# A minibinder against a Bacillus YokE-like PH domain

A loop leucine, with a second leucine beside it, marks this site on a YokE-like PH domain-containing protein from Bacillus. Nearby strands add methionine, glutamine and positively charged side chains.

Target sequence: MKNIKTAMTLVQSHLNENEIIENSLYGMFQYQVFGMGSQRKGILVATNERMCFYTKYLGSETFKVFNYAKINSIDVEKGLLTGKKIIFFHDGEREVMNLIEEGDLERFAVFVKEKIMILK

Starting binder sequence: MKLSPEEQEAWEFVKANPDEFADFAREKGLTAEQLIVIYDKVEYLYKKEITPKIKAAFVKAIIDQANN

Folding the sequences together gives this model.
Amino acid sequence: MKNIKTAMTLVQSHLNENEIIENSLYGMFQYQVFGMGSQRKGILVATNERMCFYTKYLGSETFKVFNYAKINSIDVEKGLLTGKKIIFFHDGEREVMNLIEEGDLERFAVFVKEKIMILK
Amino acid sequence: MKLSPEEQEAWEFVKANPDEFADFAREKGLTAEQLIVIYDKVEYLYKKEITPKIKAAFVKAIIDQANN
Repeated sequence: MKNIKTAMTLVQSHLNENEIIENSLYGMFQYQVFGMGSQRKGILVATNERMCFYTKYLGSETFKVFNYAKINSIDVEKGLLTGKKIIFFHDGEREVMNLIEEGDLERFAVFVKEKIMILK
Repeated sequence: MKLSPEEQEAWEFVKANPDEFADFAREKGLTAEQLIVIYDKVEYLYKKEITPKIKAAFVKAIIDQANN
């Protein structure tokens, strides 16, 4: 995944017919390989329906869905050397994106907090 | 969320040997990315155990491995 324009175009092809991207972040999403953590650059979008993370690495695509109904919380925190990071809990699992290159973390977090409040 | 055995070993090492942690990370082949994830995990799990010396040890190890 080389830039936000390409990432935006590709992620939209995975979205539903009337789904609209309201906020996006481009940066390093943390994931687990046999319990050991690692990071992959990609785009995290918050739509009118859900959150999704998309990345493409060496021809392999990853599309992860985070339904708002299963998002327990979302916050912005300061990282050690990586600037601000966004942290959310989905279905009891902690998810982290850091090294944000594009997007407004605070605006993103506020939007998602409002979405999860509406679902109550 | 929990530490893997390798991540747990790193955490126990840095608590006991913060001044040698950068050398430990190099010997183990821990990447800067892996060290960042380990720090993010321990910050969540063990926030009260993170001393300034441990934080400095992670900073040095991350920088060293990023230049490696």

Every structure here, and every gain, loss or tie, is a computational estimate rather than a measurement. All mutations are in the 68-residue binder. Each design is built from and compared with the baseline, the best design so far.

## Helix 3 and its flanking contacts

Problem: What follows from mutating isoleucine 36 to glutamine in helix 3?

Solution: Predicted affinity decreases. Ile36 rests against target Thr82, whereas the mutant has no reliable placement on the target. A polar amide may be a poor substitute for nonpolar packing here.

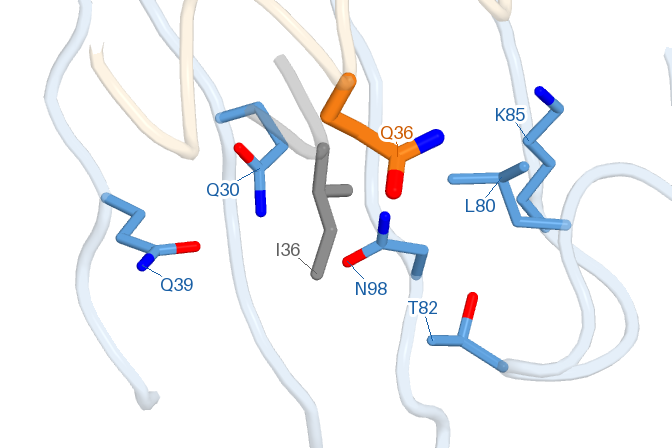
Isoleucine 36 to glutamine near target Gln39 and Thr82, with the old side chain gray, the new one orange and target residues blue. Only one of the repeated predictions is pictured each time, with dashes for its possible hydrogen bonds; the description keeps to bonds found in a majority of the models.

Problem: How do valine 37 to arginine and aspartate 40 to glutamate, both in helix 3, fare together?

Solution: The pair is computed to be unfavorable. Val37 lies against target Gln30, Gly37, Ser38 and Gln39, while Asp40 hydrogen-bonds to target Gln30 and forms a salt bridge with Lys85. Longer side chains may crowd these strands, but the mutant's position is uncertain and neither mutation is isolated.

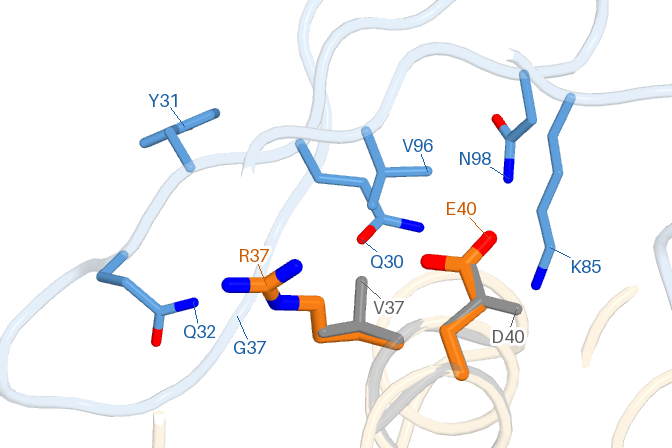
Valine 37 to arginine and aspartate 40 to glutamate, overlaid on the baseline pose near target Gln30 and Lys85.

Problem: What about serine 4 to aspartate, in the N-terminal loop, with glutamine 34 to glutamate in helix 3?

Solution: The modelled interface deteriorates. Ser4 touches target Gly35, and Gln34 touches target Met36. Neither partner complements a negative charge, a possible explanation that the poorly defined mutant complex cannot confirm.

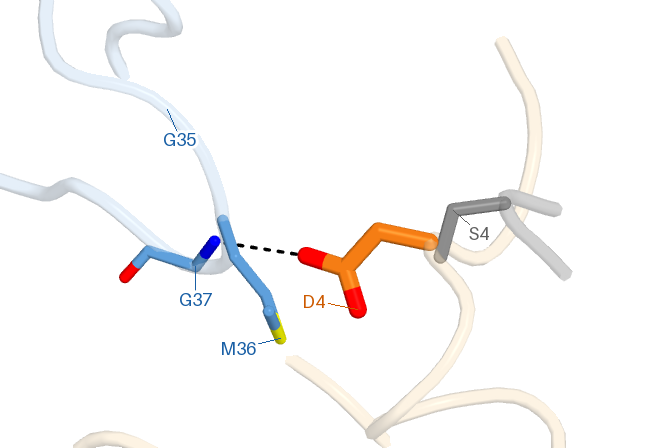
Serine 4 to aspartate beside target Gly35 and Met36.

Problem: In helix 4, what is the effect of lysine 55 to arginine plus valine 59 to aspartate?

Solution: Predicted affinity decreases. Lys55 meets target Leu80, and Val59 meets target Leu80 and Leu81. A carboxylate beside leucines is plausibly costly, although the arginine may contribute and the new contacts are uncertain.

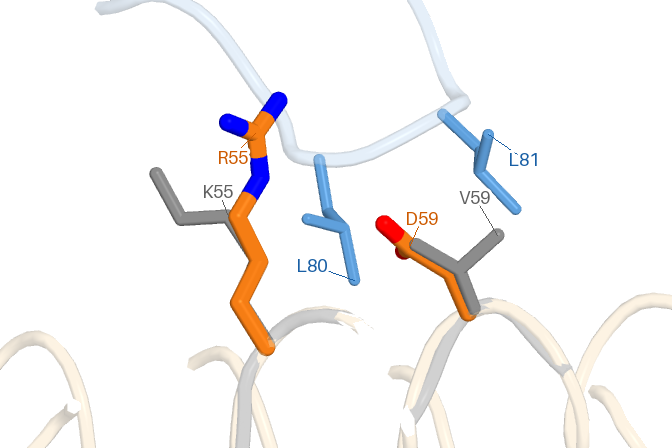
Lysine 55 to arginine and valine 59 to aspartate, superimposed on the baseline pose by target Leu80 and Leu81.

Problem: How does the design respond to glutamate 7 to tyrosine, in helix 1, with isoleucine 36 to arginine?

Solution: The combination is computed to be unfavorable, with no dependable binding geometry. In the baseline, Glu7 lies along target Met36 and hydrogen-bonds to the target Gly37 backbone, while Ile36 meets target Thr82. Disturbing either patch could explain the result.

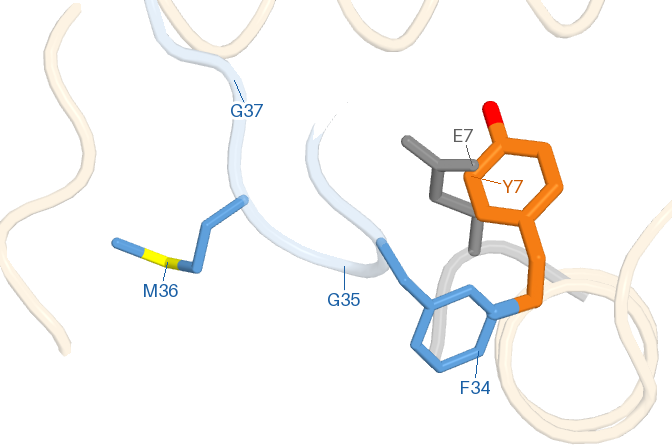
Glutamate 7 to tyrosine near target Met36 and Gly37.

Problem: What does glutamate 7 to methionine do alone?

Solution: The modelled interface deteriorates, and the binder's placement is unclear. Methionine could still pack against target Met36, but it lacks the carboxylate, suggesting that the hydrogen bond to target Gly37 matters.

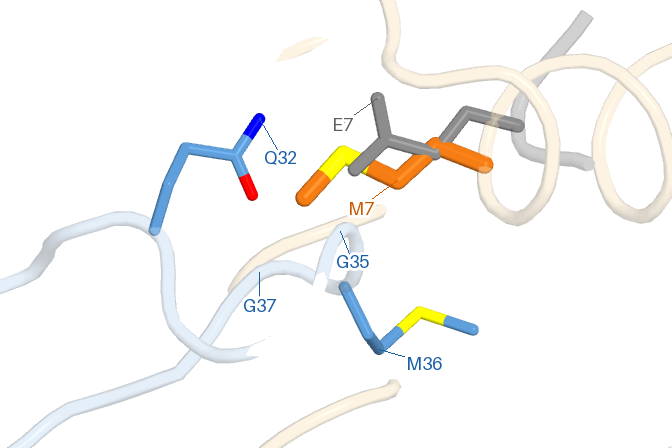
Glutamate 7 to methionine beside target Met36 and Gly37.

Problem: What comes of serine 4 to threonine?

Solution: Predicted affinity decreases, so the starting design remains the baseline. Threonine keeps the hydroxyl and adds a methyl where Ser4 meets target Gly35. Without a trustworthy mutant structure, the contacts do not explain the loss.

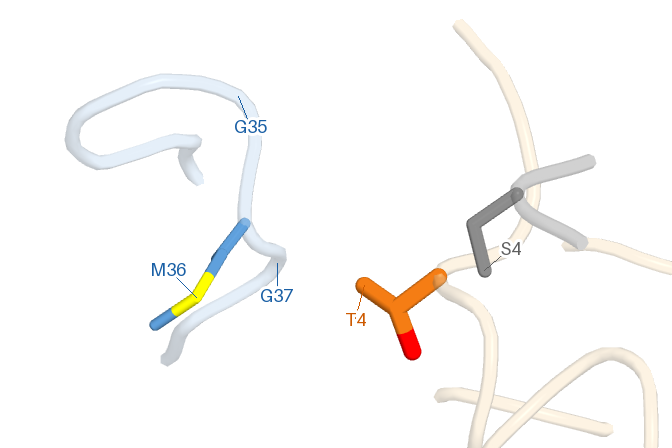
Serine 4 to threonine next to target Gly35.

## The leucine loop and the neighboring strands

Problem: How does lysine 55 to glutamine compare with the baseline?

Solution: The modelled interface improves, and this design becomes the baseline. Gln55 keeps the contact with target Leu80, where a neutral side chain may be easier to accommodate. Elsewhere, binder Ile36 gains target Gln39 and binder Tyr39 gains target Leu81, which binder Ile62 no longer touches.

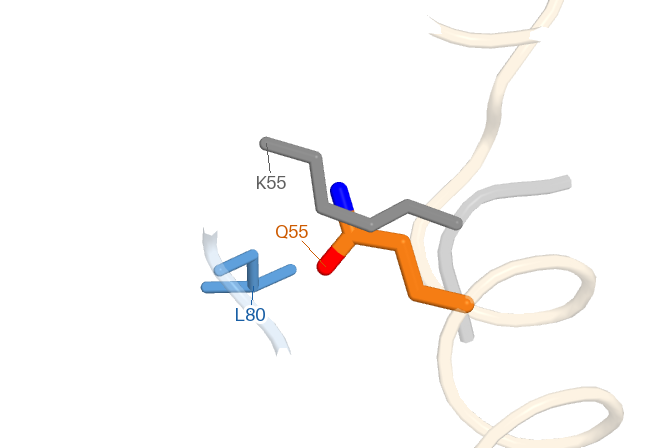
Lysine 55 to glutamine beside target Leu80.

Problem: What happens on mutating valine 37 to asparagine?

Solution: Predicted affinity decreases sharply, and no clear arrangement emerges. Val37 fits against target Gln30, Gly37 and Ser38. Asparagine is similar in size but polar, so it may shed water here without finding hydrogen-bond partners.

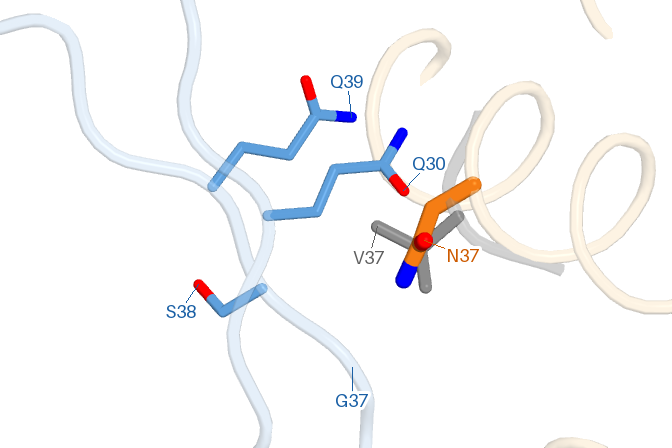
Valine 37 to asparagine among target Gln30, Gly37, Ser38 and Gln39.

Problem: In helix 3, how do glutamate 33 to lysine and isoleucine 38 to alanine fare?

Solution: They are computed to be strongly unfavorable, leaving the docking uncertain. Glu33 leans on target Gln39, while Ile38 has no consistent target partner. The charge reversal could be responsible, or alanine could weaken the binder's own packing.

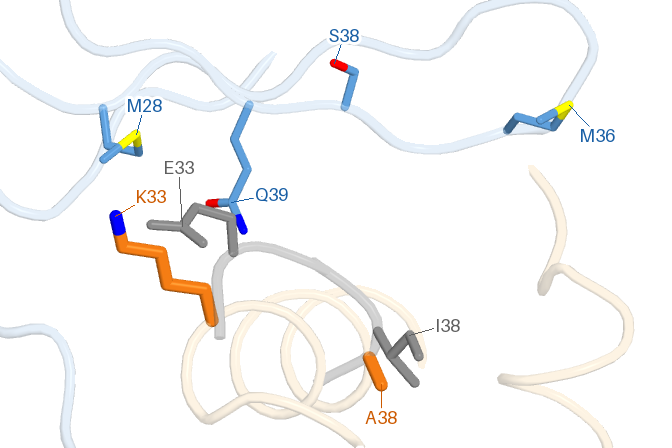
Glutamate 33 to lysine and isoleucine 38 to alanine, with target Met36 and Gln39.

Problem: What is the effect of glutamine 55 to threonine?

Solution: The modelled interface deteriorates greatly. Gln55 reaches target Leu80, and the shorter threonine may not, although the mutant cannot be positioned reliably. Branching next to the backbone also tends to suit helices poorly.

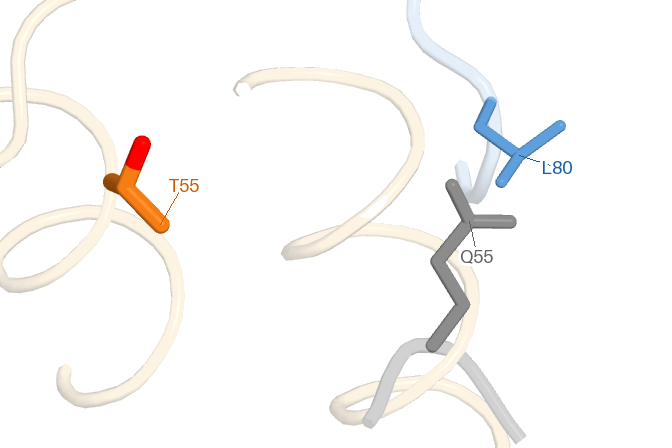
Glutamine 55 to threonine, overlaid on the baseline pose beside target Leu80.

Problem: And glutamine 55 to valine?

Solution: Predicted affinity again decreases steeply, with the geometry unresolved. A nonpolar group near target Leu80 is evidently not enough. Valine shares threonine's short, branched shape, which suggests that reach or helix preference matters.

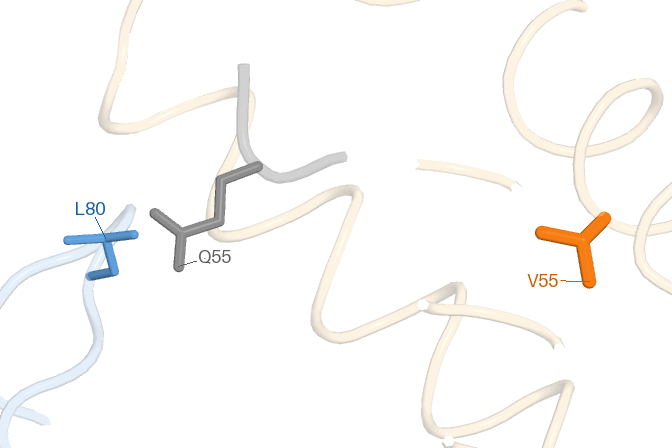
Glutamine 55 to valine, superimposed on the baseline pose near target Leu80.

Problem: What follows from tyrosine 39 to phenylalanine in helix 3?

Solution: Predicted affinity increases greatly, and Phe39 joins Gln55 in the baseline. Tyr39 touches target Leu81, whereas Phe39 engages Leu80 as well. Binder Glu43 also gains target Gly79, and binder Ile50 gains target Leu80. Removing the hydroxyl probably lets the ring settle against the leucines without burying a polar group.

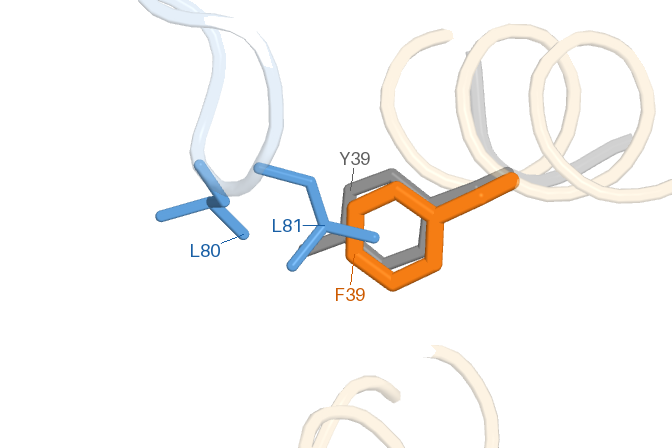
Tyrosine 39 to phenylalanine with target Leu80 and Leu81.

Problem: How does glutamate 33 to phenylalanine fare alongside isoleucine 50 to glutamine, in a binder loop?

Solution: The pair is computed to be highly unfavorable. Phe33 keeps target Gln39 and adds Met28, but Gln50 loses isoleucine's contact with target Leu80. Binder Glu43 loses its packing against target Gly79 and Leu80 and its hydrogen bond to the Leu80 backbone, although binder Ile62 regains target Leu81. A loosened hold on this loop may dominate, but neither mutation is tested alone.

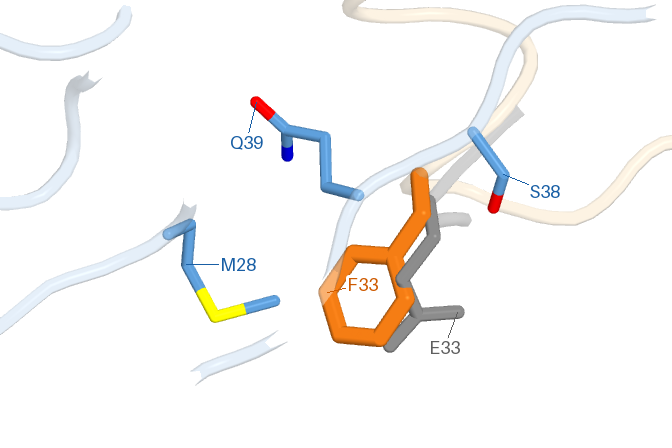
Glutamate 33 to phenylalanine near target Met28 and Gln39.

Problem: What about glutamate 33 to aspartate with valine 59 to alanine?

Solution: The modelled interface improves, and both mutations enter the baseline. Asp33 keeps the packing against target Gln39 and adds a hydrogen bond to it. Ala59 only grazes target Leu81, where valine packs. The new bond may outweigh the lighter contact, though the credit cannot be divided.

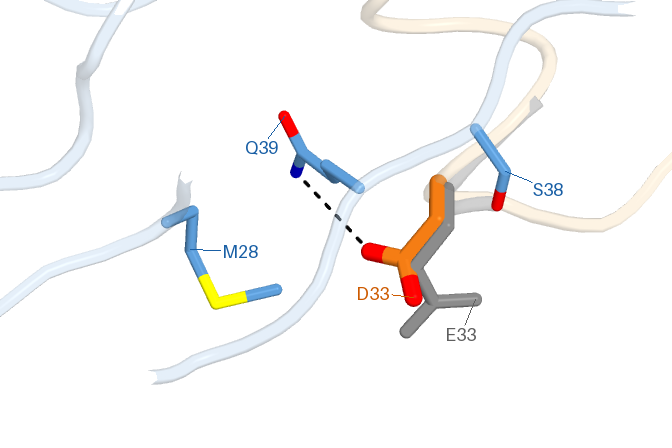
Glutamate 33 to aspartate near target Met28 and Gln39.

## The middle of helix 3

Problem: What does aspartate 40 to leucine do?

Solution: Predicted affinity decreases markedly. In this baseline, Asp40 forms salt bridges with target Lys85 and Arg94 and sits against Gln30 and Val96. Leu40 merely brushes target Gln30, Thr82, Lys85 and Asn98, so lost charge pairing is the likely cause.

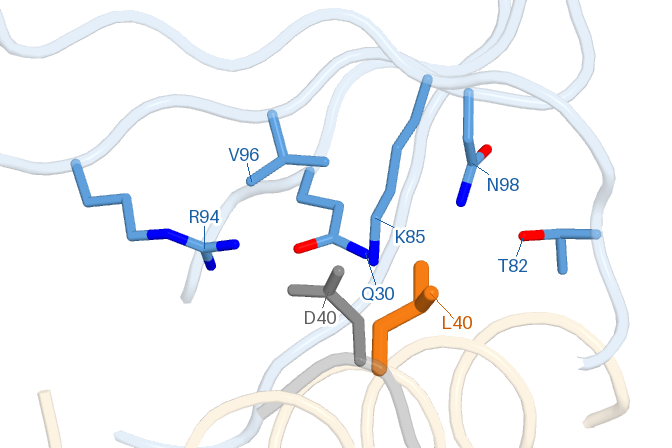
Aspartate 40 to leucine among target Gln30, Lys85 and Arg94.

Problem: How does isoleucine 36 to methionine compare?

Solution: Predicted affinity is essentially unchanged, and the baseline keeps isoleucine. Methionine preserves the contact with target Gln39 and also reaches target Leu99. Its greater flexibility may offset the extra packing.

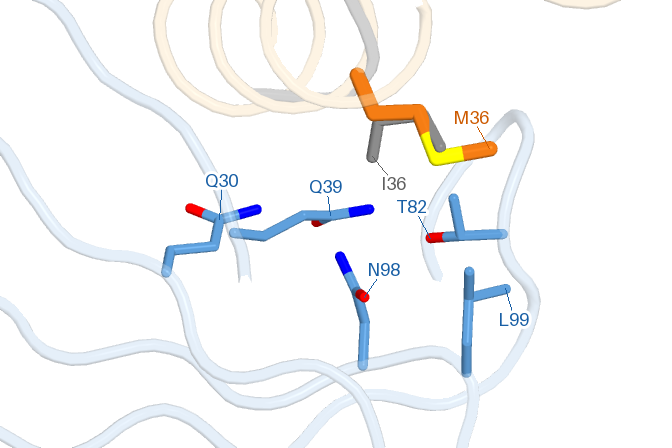
Isoleucine 36 to methionine near target Gln39 and Leu99.

Problem: What results from aspartate 40 to proline with phenylalanine 58 to histidine, in helix 4?

Solution: The modelled interface deteriorates severely, with no credible placement. Proline cannot replace the salt bridges from Asp40 to target Lys85 and Arg94, and may distort helix 3. Phe58 only skims target Leu81, but its replacement could also contribute.

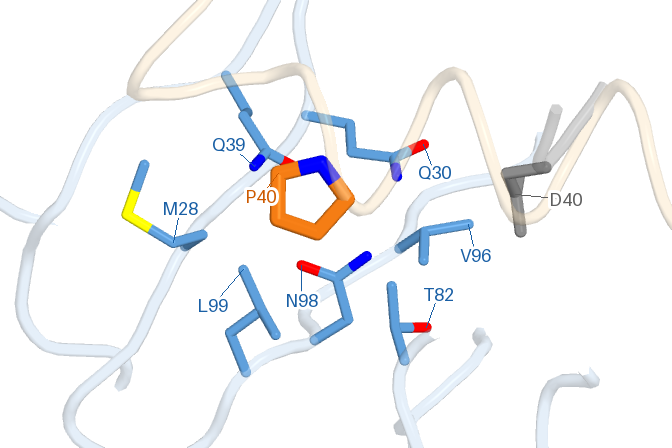
Aspartate 40 to proline, overlaid on the baseline pose near target Gln30 and Val96.

## The whole interface

The best design carries glutamate 33 to aspartate, tyrosine 39 to phenylalanine, lysine 55 to glutamine and valine 59 to alanine. It is computed to be far more favorable than the start, and its interface is predicted with confidence.

Final binder sequence: MKLSPEEQEAWEFVKANPDEFADFAREKGLTADQLIVIFDKVEYLYKKEITPKIQAAFAKAIIDQANN

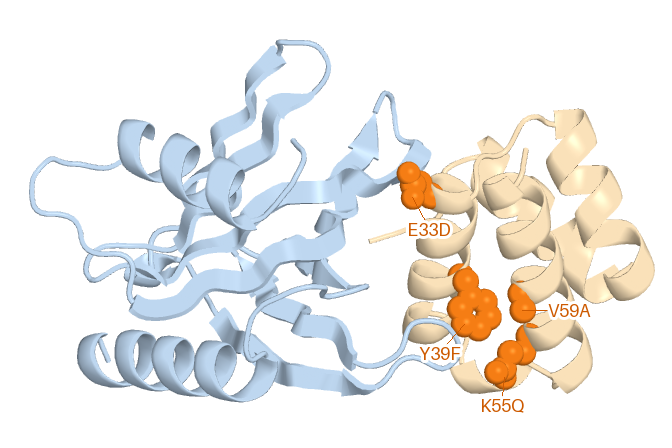
The final complex, with the target pale blue, the binder pale orange and side chains that differ from the start as orange spheres.

At the target's Leu80 and Leu81, the predictions favor a nonpolar ring at binder position 39, supported by Ile50. They prefer glutamine at 55, which in the final model hydrogen-bonds to the target Leu80 backbone and rests against Leu81. Binder Glu43 bonds to the same backbone and pairs with target Lys85.

Along the strands, they favor aspartate at 40 for target Lys85 and Arg94, compact valine at 37, and nonpolar isoleucine or methionine at 36. Binder Asp33, favored together with Ala59, bonds to target Gln39, and binder Glu7 to the target Gly37 backbone. Binder Tyr44 covers target Phe89 and Arg94, though no alternative is tested.

The predictions disfavor polar amides at 36 and 37, short branched residues at 55, threonine at 4, and uncharged replacements at 7 or 40. Added negative charge beside the target's Met36 or its loop leucines also looks unfavorable, although that evidence comes only from paired mutations.